The target is the polymerase beta nucleotidyltransferase domain-containing protein from Chloroflexota.

Target sequence: MKIYRVPPEEKEQIAGLLATALAGEPDVVFAYLHGSFIEAETFRDIDVAVFLDPLPMAIWRREGELADRLEKALHRAGFRFPVDVQTLNRAPPAFRAAAIRPRWILFCRDEDRRSDFEAATWSEYFEVRRLHEEYLREVLSS

Starting minibinder sequence: SKEMREFVEAALKRAKKNFGVPPSKEAVKLYMLHLKVEYGIEPFAGNEEKLLEIAEEILKEEEQ

Computed backbone of the complex, before any changes:
């Protein structure tokens, strides 16, 4: 598995190229950069989390299609890095929280929908975590 | 088939990335369940055994 490193200014350049490419995809309402590409000095791929409307039937196929298009956009600018696209719409709350926590908003057509999504994500994330902790407390206190 | 393998590769990747579940036949089952529950779809219905066989092949390849 190949590991990559780029300077911060190239991360900004890459983000701009990805945002431009996503602007050409009408079903992408908003998107985040997340994962080691933005949180670490090295990365194995570029993680792009998208919220889609409409949602396709074959979610995995649309994710692959978007990843291919984003990789091609980077390729035209001389960047040969794998891109992984994940759909936010119905993803697990922990994943959604991890995707939005770094706050790198890559692209957005509708700020109100994005803001509502973040609020709902944090609410669901903390509720799930609270129920898990309550369950452990009940099991361990017997 | 090529389409089934594409799906299984996606399932393994999504289960790991989105659910934190390591690659396995159970990870594929988890992704299929997620698609049914959250999206109301059942890709390759009736072919679960073939999908799991493909998963096993991919996992053997990665061990080598």
């Amino acid at each position: 598995m190949k590991i990559y490193r780029v300077p911060p200014e190239e991360k900004e350049q890459i983000a701009g190229l990805l945002a431009t490419a996503l602007a050409g995809e009408p079903d992408v309402v908003f998107a985040y950069l997340h994962g080691s590409f933005i949180e670490a000095e090295t990365f194995r791929d570029i993680d792009v989390a998208v919220f889609l409307d409409p949602l396709p039937m074959a979610i995995w196929r649309r994710e692959g299609e978007l990843a291919d298009r984003l990789e091609k956009a980077l390729h035209r600018a001389g960047f040969r890095f794998p891109v992984d696209v994940q759909t936010l719409n119905r993803a697990p709350p922990a994943f959604r929280a991890a995707a939005i926590r770094p706050r790198w908003i890559l692209f957005c057509r509708d700020e109100d929908r994005r803001s509502d999504f973040e609020a709902a994500t944090w609410s669901e994330y903390f509720e799930v975590r609270r129920l898990h902790e309550e369950y452990l407390r009940e099991v361990l206190s017997s | 088939s090529k389409e089934m393998r594409e799906f299984v590769e996606a399932a393994l990747k999504r289960a790991k990335k989105n659910f934190g579940v390591p690659p396995s036949k159970e990870a594929v089952k988890l992704y299929m369940l997620h698609l049914k529950v959250e999206y109301g779809i059942e890709p390759f219905a009736g072919n679960e055994e073939k999908l799991l066989e493909i998963a096993e092949e991919i996992l053997k390849e990665e061990e080598q």

All structures and binding changes described here were predicted computationally, and none was measured in the lab.

## Design 1: E38T and E63A

The binder's Glu38, in helix 2, lay against target Arg90 and formed a salt bridge with it, while the binder's Glu63, in helix 3, had no consistent target contact. Predicted affinity fell sharply with E38T and E63A. No reliable complex was obtained, so the loss could not be assigned to the missing salt bridge or to a change within the binder.

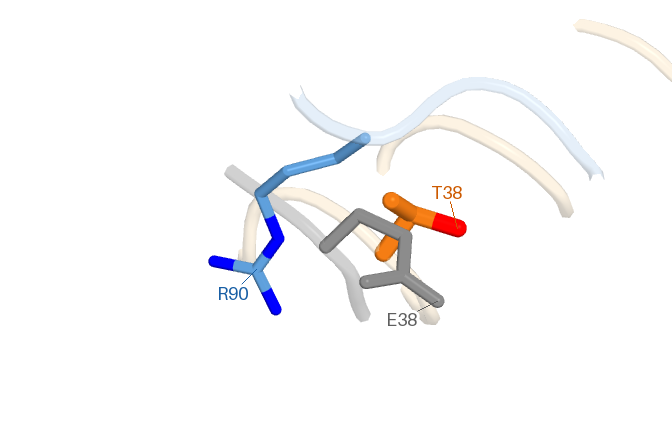
E38T is shown near target Arg90, with the old side chain gray, the new one orange and target residues blue. Each close-up shows one of several predicted models, with close polar atoms joined by dashes; the text goes by what most predictions agree on, which may be fewer bonds.

## Design 2: F19M and Y31T

F19M replaced a helix 1 ring that rested on target Pro92, and Y31T replaced a helix 2 ring that only grazed target Trp60. The design ranked far lower than the starting baseline, and its placement was uncertain. Removing two aromatic side chains may have weakened both the interface and the binder's own packing.

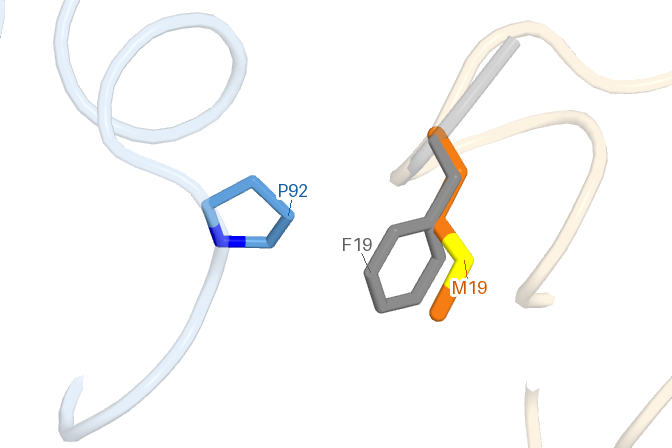
F19M is shown near target Pro92, with the variant laid onto the earlier design's pose.

## Design 3: K16R, N18Y and H34W

In the binder, Lys16 had no lasting target contact, Asn18 lay against target Phe95, and His34 just reached target Arg90. With K16R, N18Y and H34W, predicted affinity rose, and this design became the baseline.

The binder's Tyr18 covered target Ala91, Pro92 and Phe95 and hydrogen-bonded to the backbone of Thr87. Its Trp34 met target Ile59 and Pro92 and hydrogen-bonded to the backbone of Arg90, while its Arg16 remained uninvolved. Binder Phe19 lost its contact with target Pro92, and binder Glu38 lost its salt bridge. The new rings probably suited this patch because each could cover nonpolar surface and also donate a hydrogen bond, although no edit was tested alone.

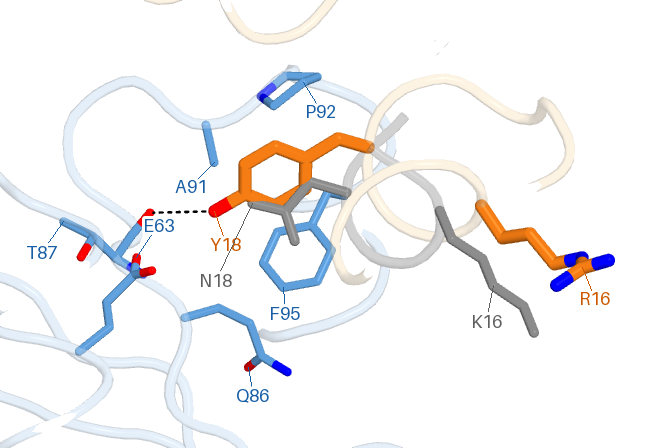
N18Y and K16R are shown with target Glu63, Gln86, Thr87, Ala91, Pro92 and Phe95.

## Design 4: K13Y, Y18W and Y31L

These edits replaced binder Lys13, which lay against target Asp84, Tyr18, which spanned the target patch around Pro92, and Tyr31, which brushed target Ile59 and Trp60. The result was a large predicted loss, with no dependable binding arrangement. Tryptophan may have been too bulky for the tyrosine's site, and K13Y removed a positive charge beside an acidic residue.

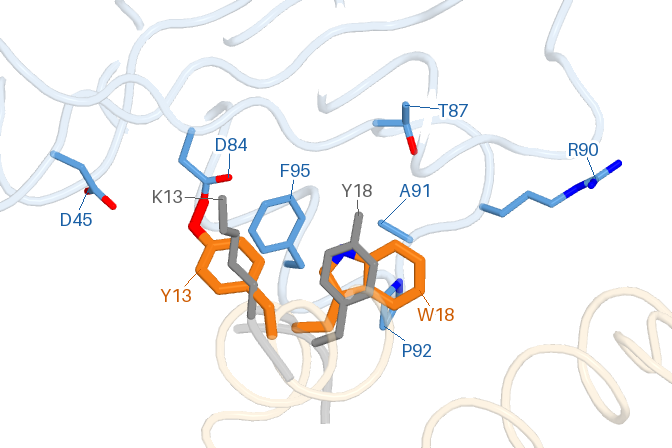
Y18W and K13Y are shown with target residues including Asp84, Thr87, Pro92 and Phe95.

## Design 5: E38D and Y39F

Binder Glu38 touched target Arg90 and made a backbone hydrogen bond to it, and binder Tyr39 sat against target Leu55, Ile59 and Arg90. The conservative pair E38D and Y39F was predicted to bind worse than the baseline.

Binder Phe39 kept the tyrosine's contacts. The shorter Asp38 kept the hydrogen bond but no longer packed against target Arg90, and binder Leu35 lost touch with target Ile59. Looser packing may explain the loss, though a role for the tyrosine hydroxyl could not be excluded.

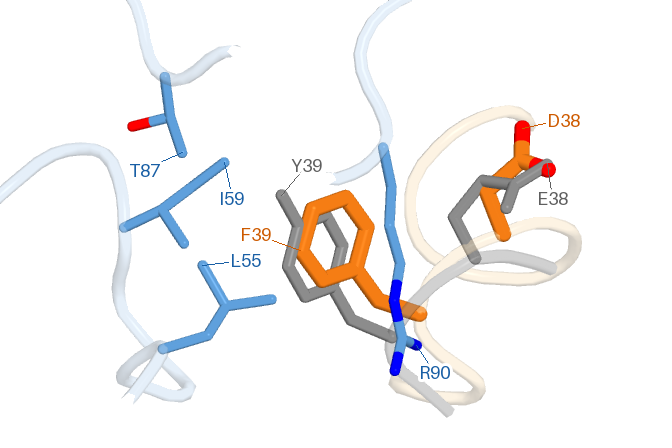
Y39F and E38D are shown with target Leu55, Ile59, Thr87 and Arg90.

## Design 6: F7Y, R14P and I41V

Binder Phe7 contacted target Trp60, and the binder's loop residue Ile41 contacted Met57 and Trp60. Binder Arg14 formed salt bridges with target Glu63 and Asp84, hydrogen-bonded to the backbone of Val85 and lay along Gln86. Together, F7Y, R14P and I41V were predicted to be very harmful, and the binder could not be placed with confidence. Proline lacks the amide hydrogen that a helix needs, so distortion of helix 1 was a plausible cause.

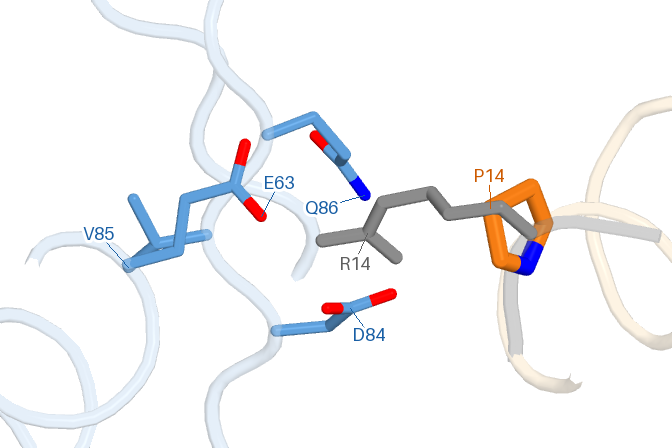
R14P is shown near target Glu63, Asp84, Val85 and Gln86, with the variant laid onto the earlier design's pose.

## Design 7: E3R, F7W and Y31R

Binder Glu3 was in marginal contact with target Arg61, Phe7 rested on target Trp60, and Tyr31 skimmed target Ile59 and Trp60. After E3R, F7W and Y31R, the design ranked much lower and yielded no trustworthy complex. Added positive charge near target Arg61 and a larger ring beside Trp60 could each have interfered.

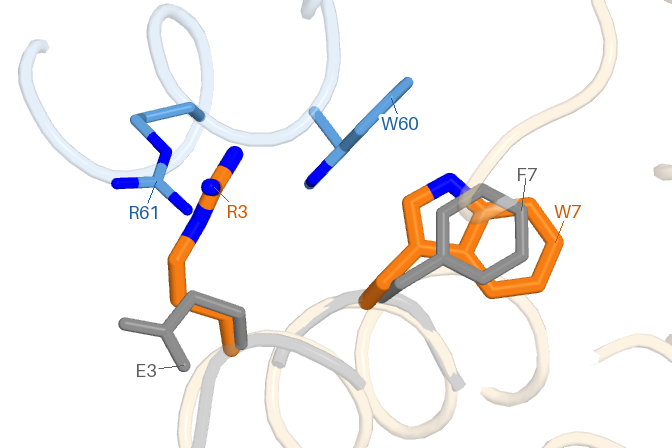
E3R and F7W are shown near target Trp60 and Arg61, with the variant laid onto the earlier design's pose.

## Design 8: R14K, W34Y and Y39A

R14K altered the binder's link to target Glu63 and Asp84, W34Y shrank the ring against target Ile59 and Pro92, and Y39A removed the ring against target Leu55, Ile59 and Arg90. Predicted affinity fell steeply, and the binding mode was unresolved. Reducing both helix 2 rings at once probably left too little cover for the surface around target Ile59.

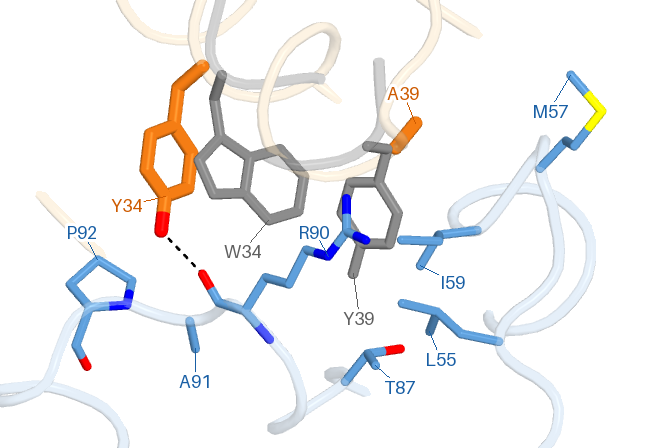
W34Y and Y39A are shown with target residues including Leu55, Ile59, Arg90 and Pro92.

## Design 9: K13Y and L35F

Binder Lys13 bordered target Asp84, and binder Leu35 fitted against target Ile59 and Trp60. Making both aromatic, through K13Y and L35F, gave a large predicted loss and no credible placement. Phenylalanine may have crowded the leucine's site. However, K13Y had also been present in design 4, so the lost charge remained an equally plausible cause.

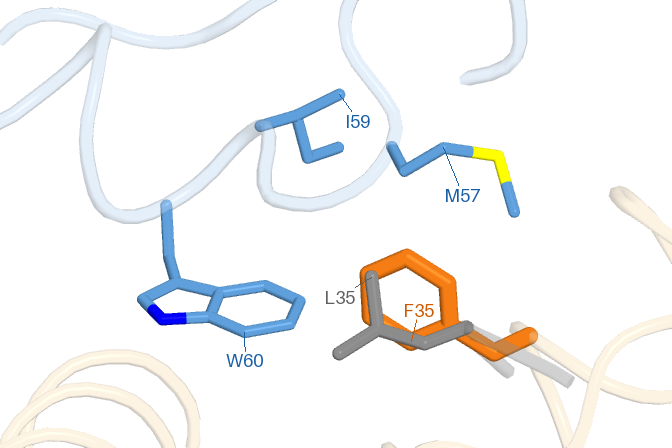
L35F is shown with target Met57, Ile59 and Trp60.

## Design 10: R14S and W34Y

R14S removed the binder's salt bridges to target Glu63 and Asp84, and W34Y replaced the ring that met target Ile59, Pro92 and the Arg90 backbone. The pair was predicted to be harmless, ranking about level with the baseline, which was retained.

Binder Ser14 only grazed target Glu63, but binder Tyr18 now hydrogen-bonded to that residue and touched Gln86. Binder Tyr34 kept the bond to the target's Arg90 backbone and leaned on that residue instead of Ile59 and Pro92. The arginine at binder position 14 thus appeared dispensable, perhaps because Tyr18 took over some of its partners.

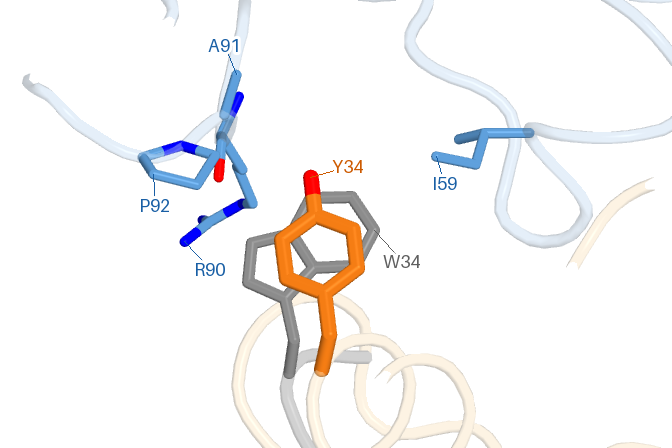
W34Y is shown with target Ile59, Arg90, Ala91 and Pro92.

## Design 11: A10M and K17Y

In helix 1, binder Ala10 sat against target Trp60, while binder Lys17 formed salt bridges with target Asp47 and Asp84 and touched Phe95. With A10M and K17Y, the binder was predicted to bind far worse.

Binder Met10 still contacted target Trp60. Binder Tyr17 reached the target's His34, Asp47, Gln86 and Phe95 and hydrogen-bonded to Asp47, but the salt bridges were gone, as was the bond from binder Trp34 to target Arg90. A neutral ring was probably a poor substitute for lysine among these aspartates, although the larger methionine may also have contributed.

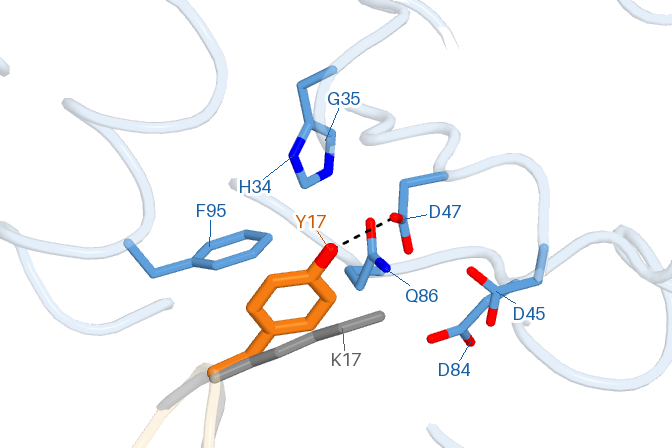
K17Y is shown with target residues including His34, Asp47, Asp84, Gln86 and Phe95.

## Design 12: R14K, E38F and Y39D

Binder Arg14 paired with target Glu63 and Asp84, Glu38 engaged target Arg90, and Tyr39 covered target Leu55, Ile59 and Arg90. The combination of R14K, E38F and Y39D ranked far below the baseline, without a well-defined complex. Y39D was a likely contributor, since placing a carboxylate against leucine and isoleucine is usually costly.

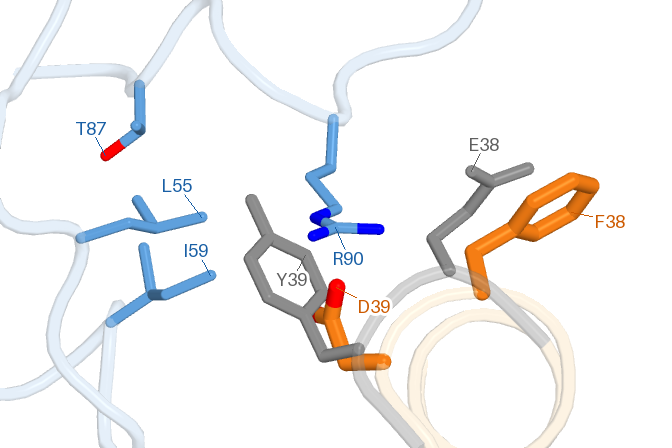
Y39D and E38F are shown with target Leu55, Ile59, Thr87 and Arg90.

## Design 13: F7V, L35I and I41M

These edits reshaped three nonpolar binder residues around target Trp60: Phe7, Leu35, which also touched target Ile59, and Ile41, which also touched target Met57. Predicted affinity dropped substantially.

All three replacements still contacted target Trp60, and binder Met41 still reached Met57, but binder Ile35 no longer met Ile59. These modest differences did not fully explain so large a loss. The site may depend on exact side-chain shape as well as hydrophobicity.

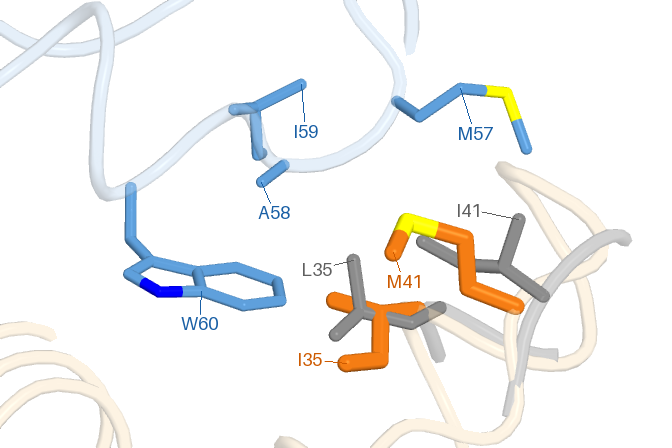
I41M and L35I are shown with target Met57, Ala58, Ile59 and Trp60.

## Design 14: Y18N, F19M and W34N

Y18N and W34N replaced the two binder rings flanking target Pro92 with small amides, and F19M changed a residue with no persistent target contact in the baseline. The edits were predicted to be strongly harmful, and no convincing complex emerged. Asparagine can donate hydrogen bonds, but it probably could not replace the rings' nonpolar surface.

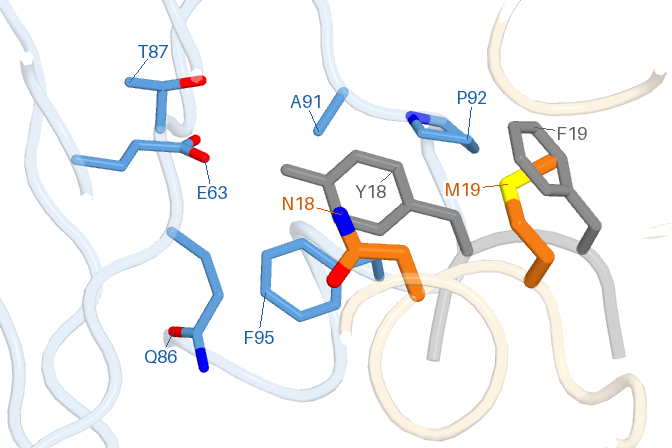
Y18N and F19M are shown with target residues including Thr87, Ala91, Pro92 and Phe95.

## Design 15: Y18N and Y39P

Binder Tyr18 engaged target Thr87, Ala91, Pro92 and Phe95, and binder Tyr39 engaged target Leu55, Ile59 and Arg90. Y18N with Y39P produced a large predicted loss.

Binder Asn18 made only a hydrogen bond to target Gln86, and binder Pro39 had no stable target contact. Binder Trp34 also exchanged target Ile59 for Phase-adjacent packing on Phe95. The loss probably reflected the uncovering of two nonpolar patches, possibly compounded by proline straining helix 2.

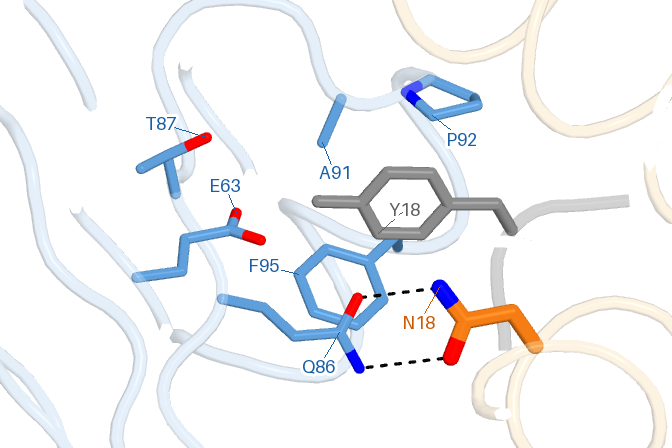
Y18N is shown with target Glu63, Gln86, Thr87, Ala91, Pro92 and Phe95.

## Design 16: E38R and I41A

Binder Glu38 lay against target Arg90, and binder Ile41 against target Met57 and Trp60. The design carrying E38R and I41A was predicted to bind much worse.

Binder Arg38 retained the backbone hydrogen bond to target Arg90 but not the packing, and binder Trp34 lost its own bond to that residue. Binder Ala41 scarcely reached target Met57 and no longer met Trp60. Repulsion between the arginines and a gap beside Trp60 were both plausible causes.

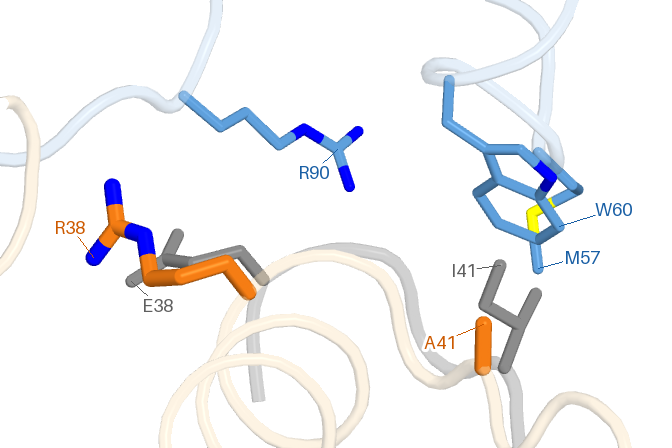
E38R and I41A are shown with target Met57, Trp60 and Arg90.

## Design 17: R14G and E38T

R14G removed the binder side chain that engaged target Glu63, Asp84, Val85 and Gln86, and E38T shortened the one beside target Arg90. The design ranked higher and became the new baseline.

Binder Gly14 had no regular target contact, while binder Thr38 kept both the packing and the backbone hydrogen bond with target Arg90. Binder Lys13 gained a salt bridge to target Asp84, and binder Tyr18 hydrogen-bonded to target Glu63, as it had in design 10. A small residue at position 14 may have let these neighbors take over, although the two edits were not separated. E38T had accompanied a large predicted loss in design 1, so its partner edit or the surrounding sequence probably mattered.

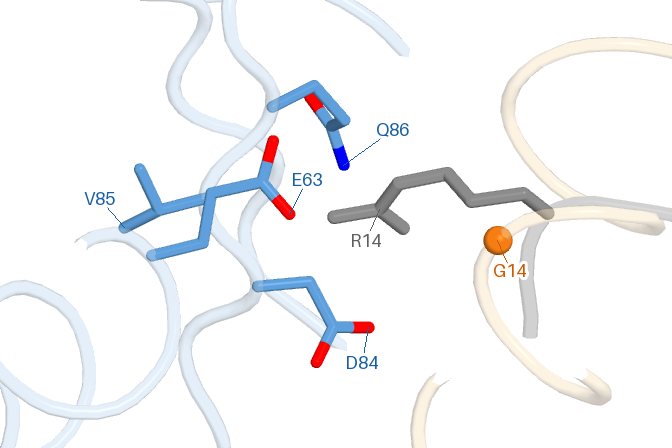
R14G is shown with target Glu63, Asp84, Val85 and Gln86.

## Design 18: F19Q and T38Q

In this baseline, binder Phe19 again rested on target Pro92, and binder Thr38 sat against target Arg90. With F19Q and T38Q, predicted affinity fell markedly, and the binder's position became uncertain. Flexible, polar glutamine may have fitted either site poorly. Every design that replaced binder Phe19 ranked far lower, though each also carried other edits.

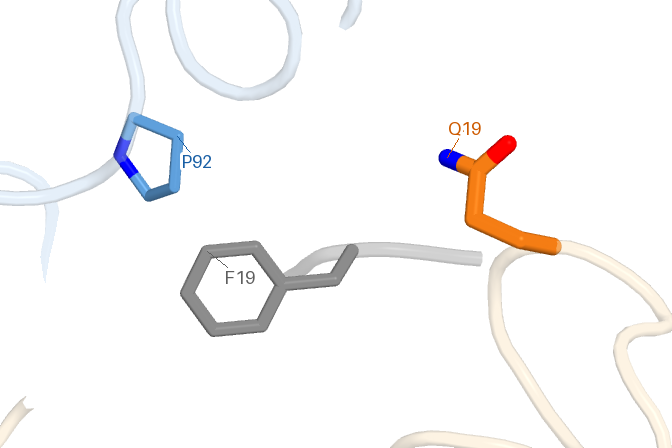
F19Q is shown near target Pro92, with the variant laid onto the earlier design's pose.

## What the predictions favor

Design 17 was the best overall, combining K16R, N18Y and H34W with R14G and E38T. It ranked far higher than the starting binder and had a confidently predicted interface.

Final sequence: SKEMREFVEAALKGARKYFGVPPSKEAVKLYMLWLKVTYGIEPFAGNEEKLLEIAEEILKEEEQ

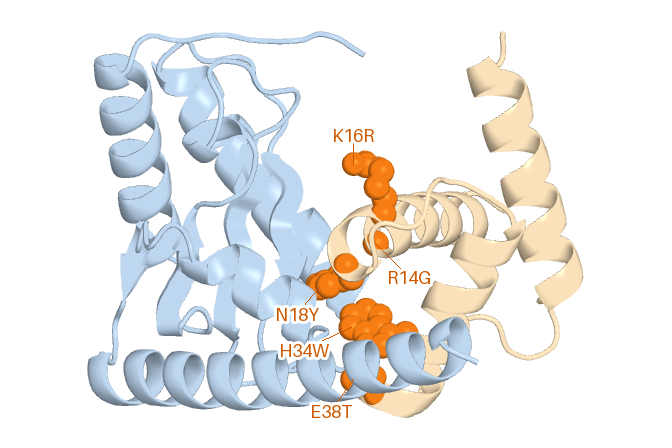
The whole final complex is shown with the target pale blue, the binder pale orange and side chains that differ from the start as orange spheres.

The predictions favored close nonpolar packing around target Trp60, supplied by binder Phe7, Ala10, Leu35, Ile41 and Pro43, with binder Tyr39 covering the adjoining Leu55, Met57, Ile59 and Arg90. Around target Pro92 they favored aromatic side chains at binder positions 18, 19 and 34, with Tyr18 also hydrogen-bonding to target Glu63 and the Thr87 backbone.

The target's Asp45, Asp47 and Asp84 were best matched by positive charge, with binder Lys17 pairing with all of them and Lys13 with Asp84. Binder position 14 could be small, and position 38 accommodated threonine or glutamate packed against target Arg90.

Because edits always came in groups, individual penalties remained inferences. On that basis, the predictions argued against prolines in the binding helices, tyrosine in place of either lysine, small or polar replacements for the aromatic residues, and changes of size or shape around target Trp60.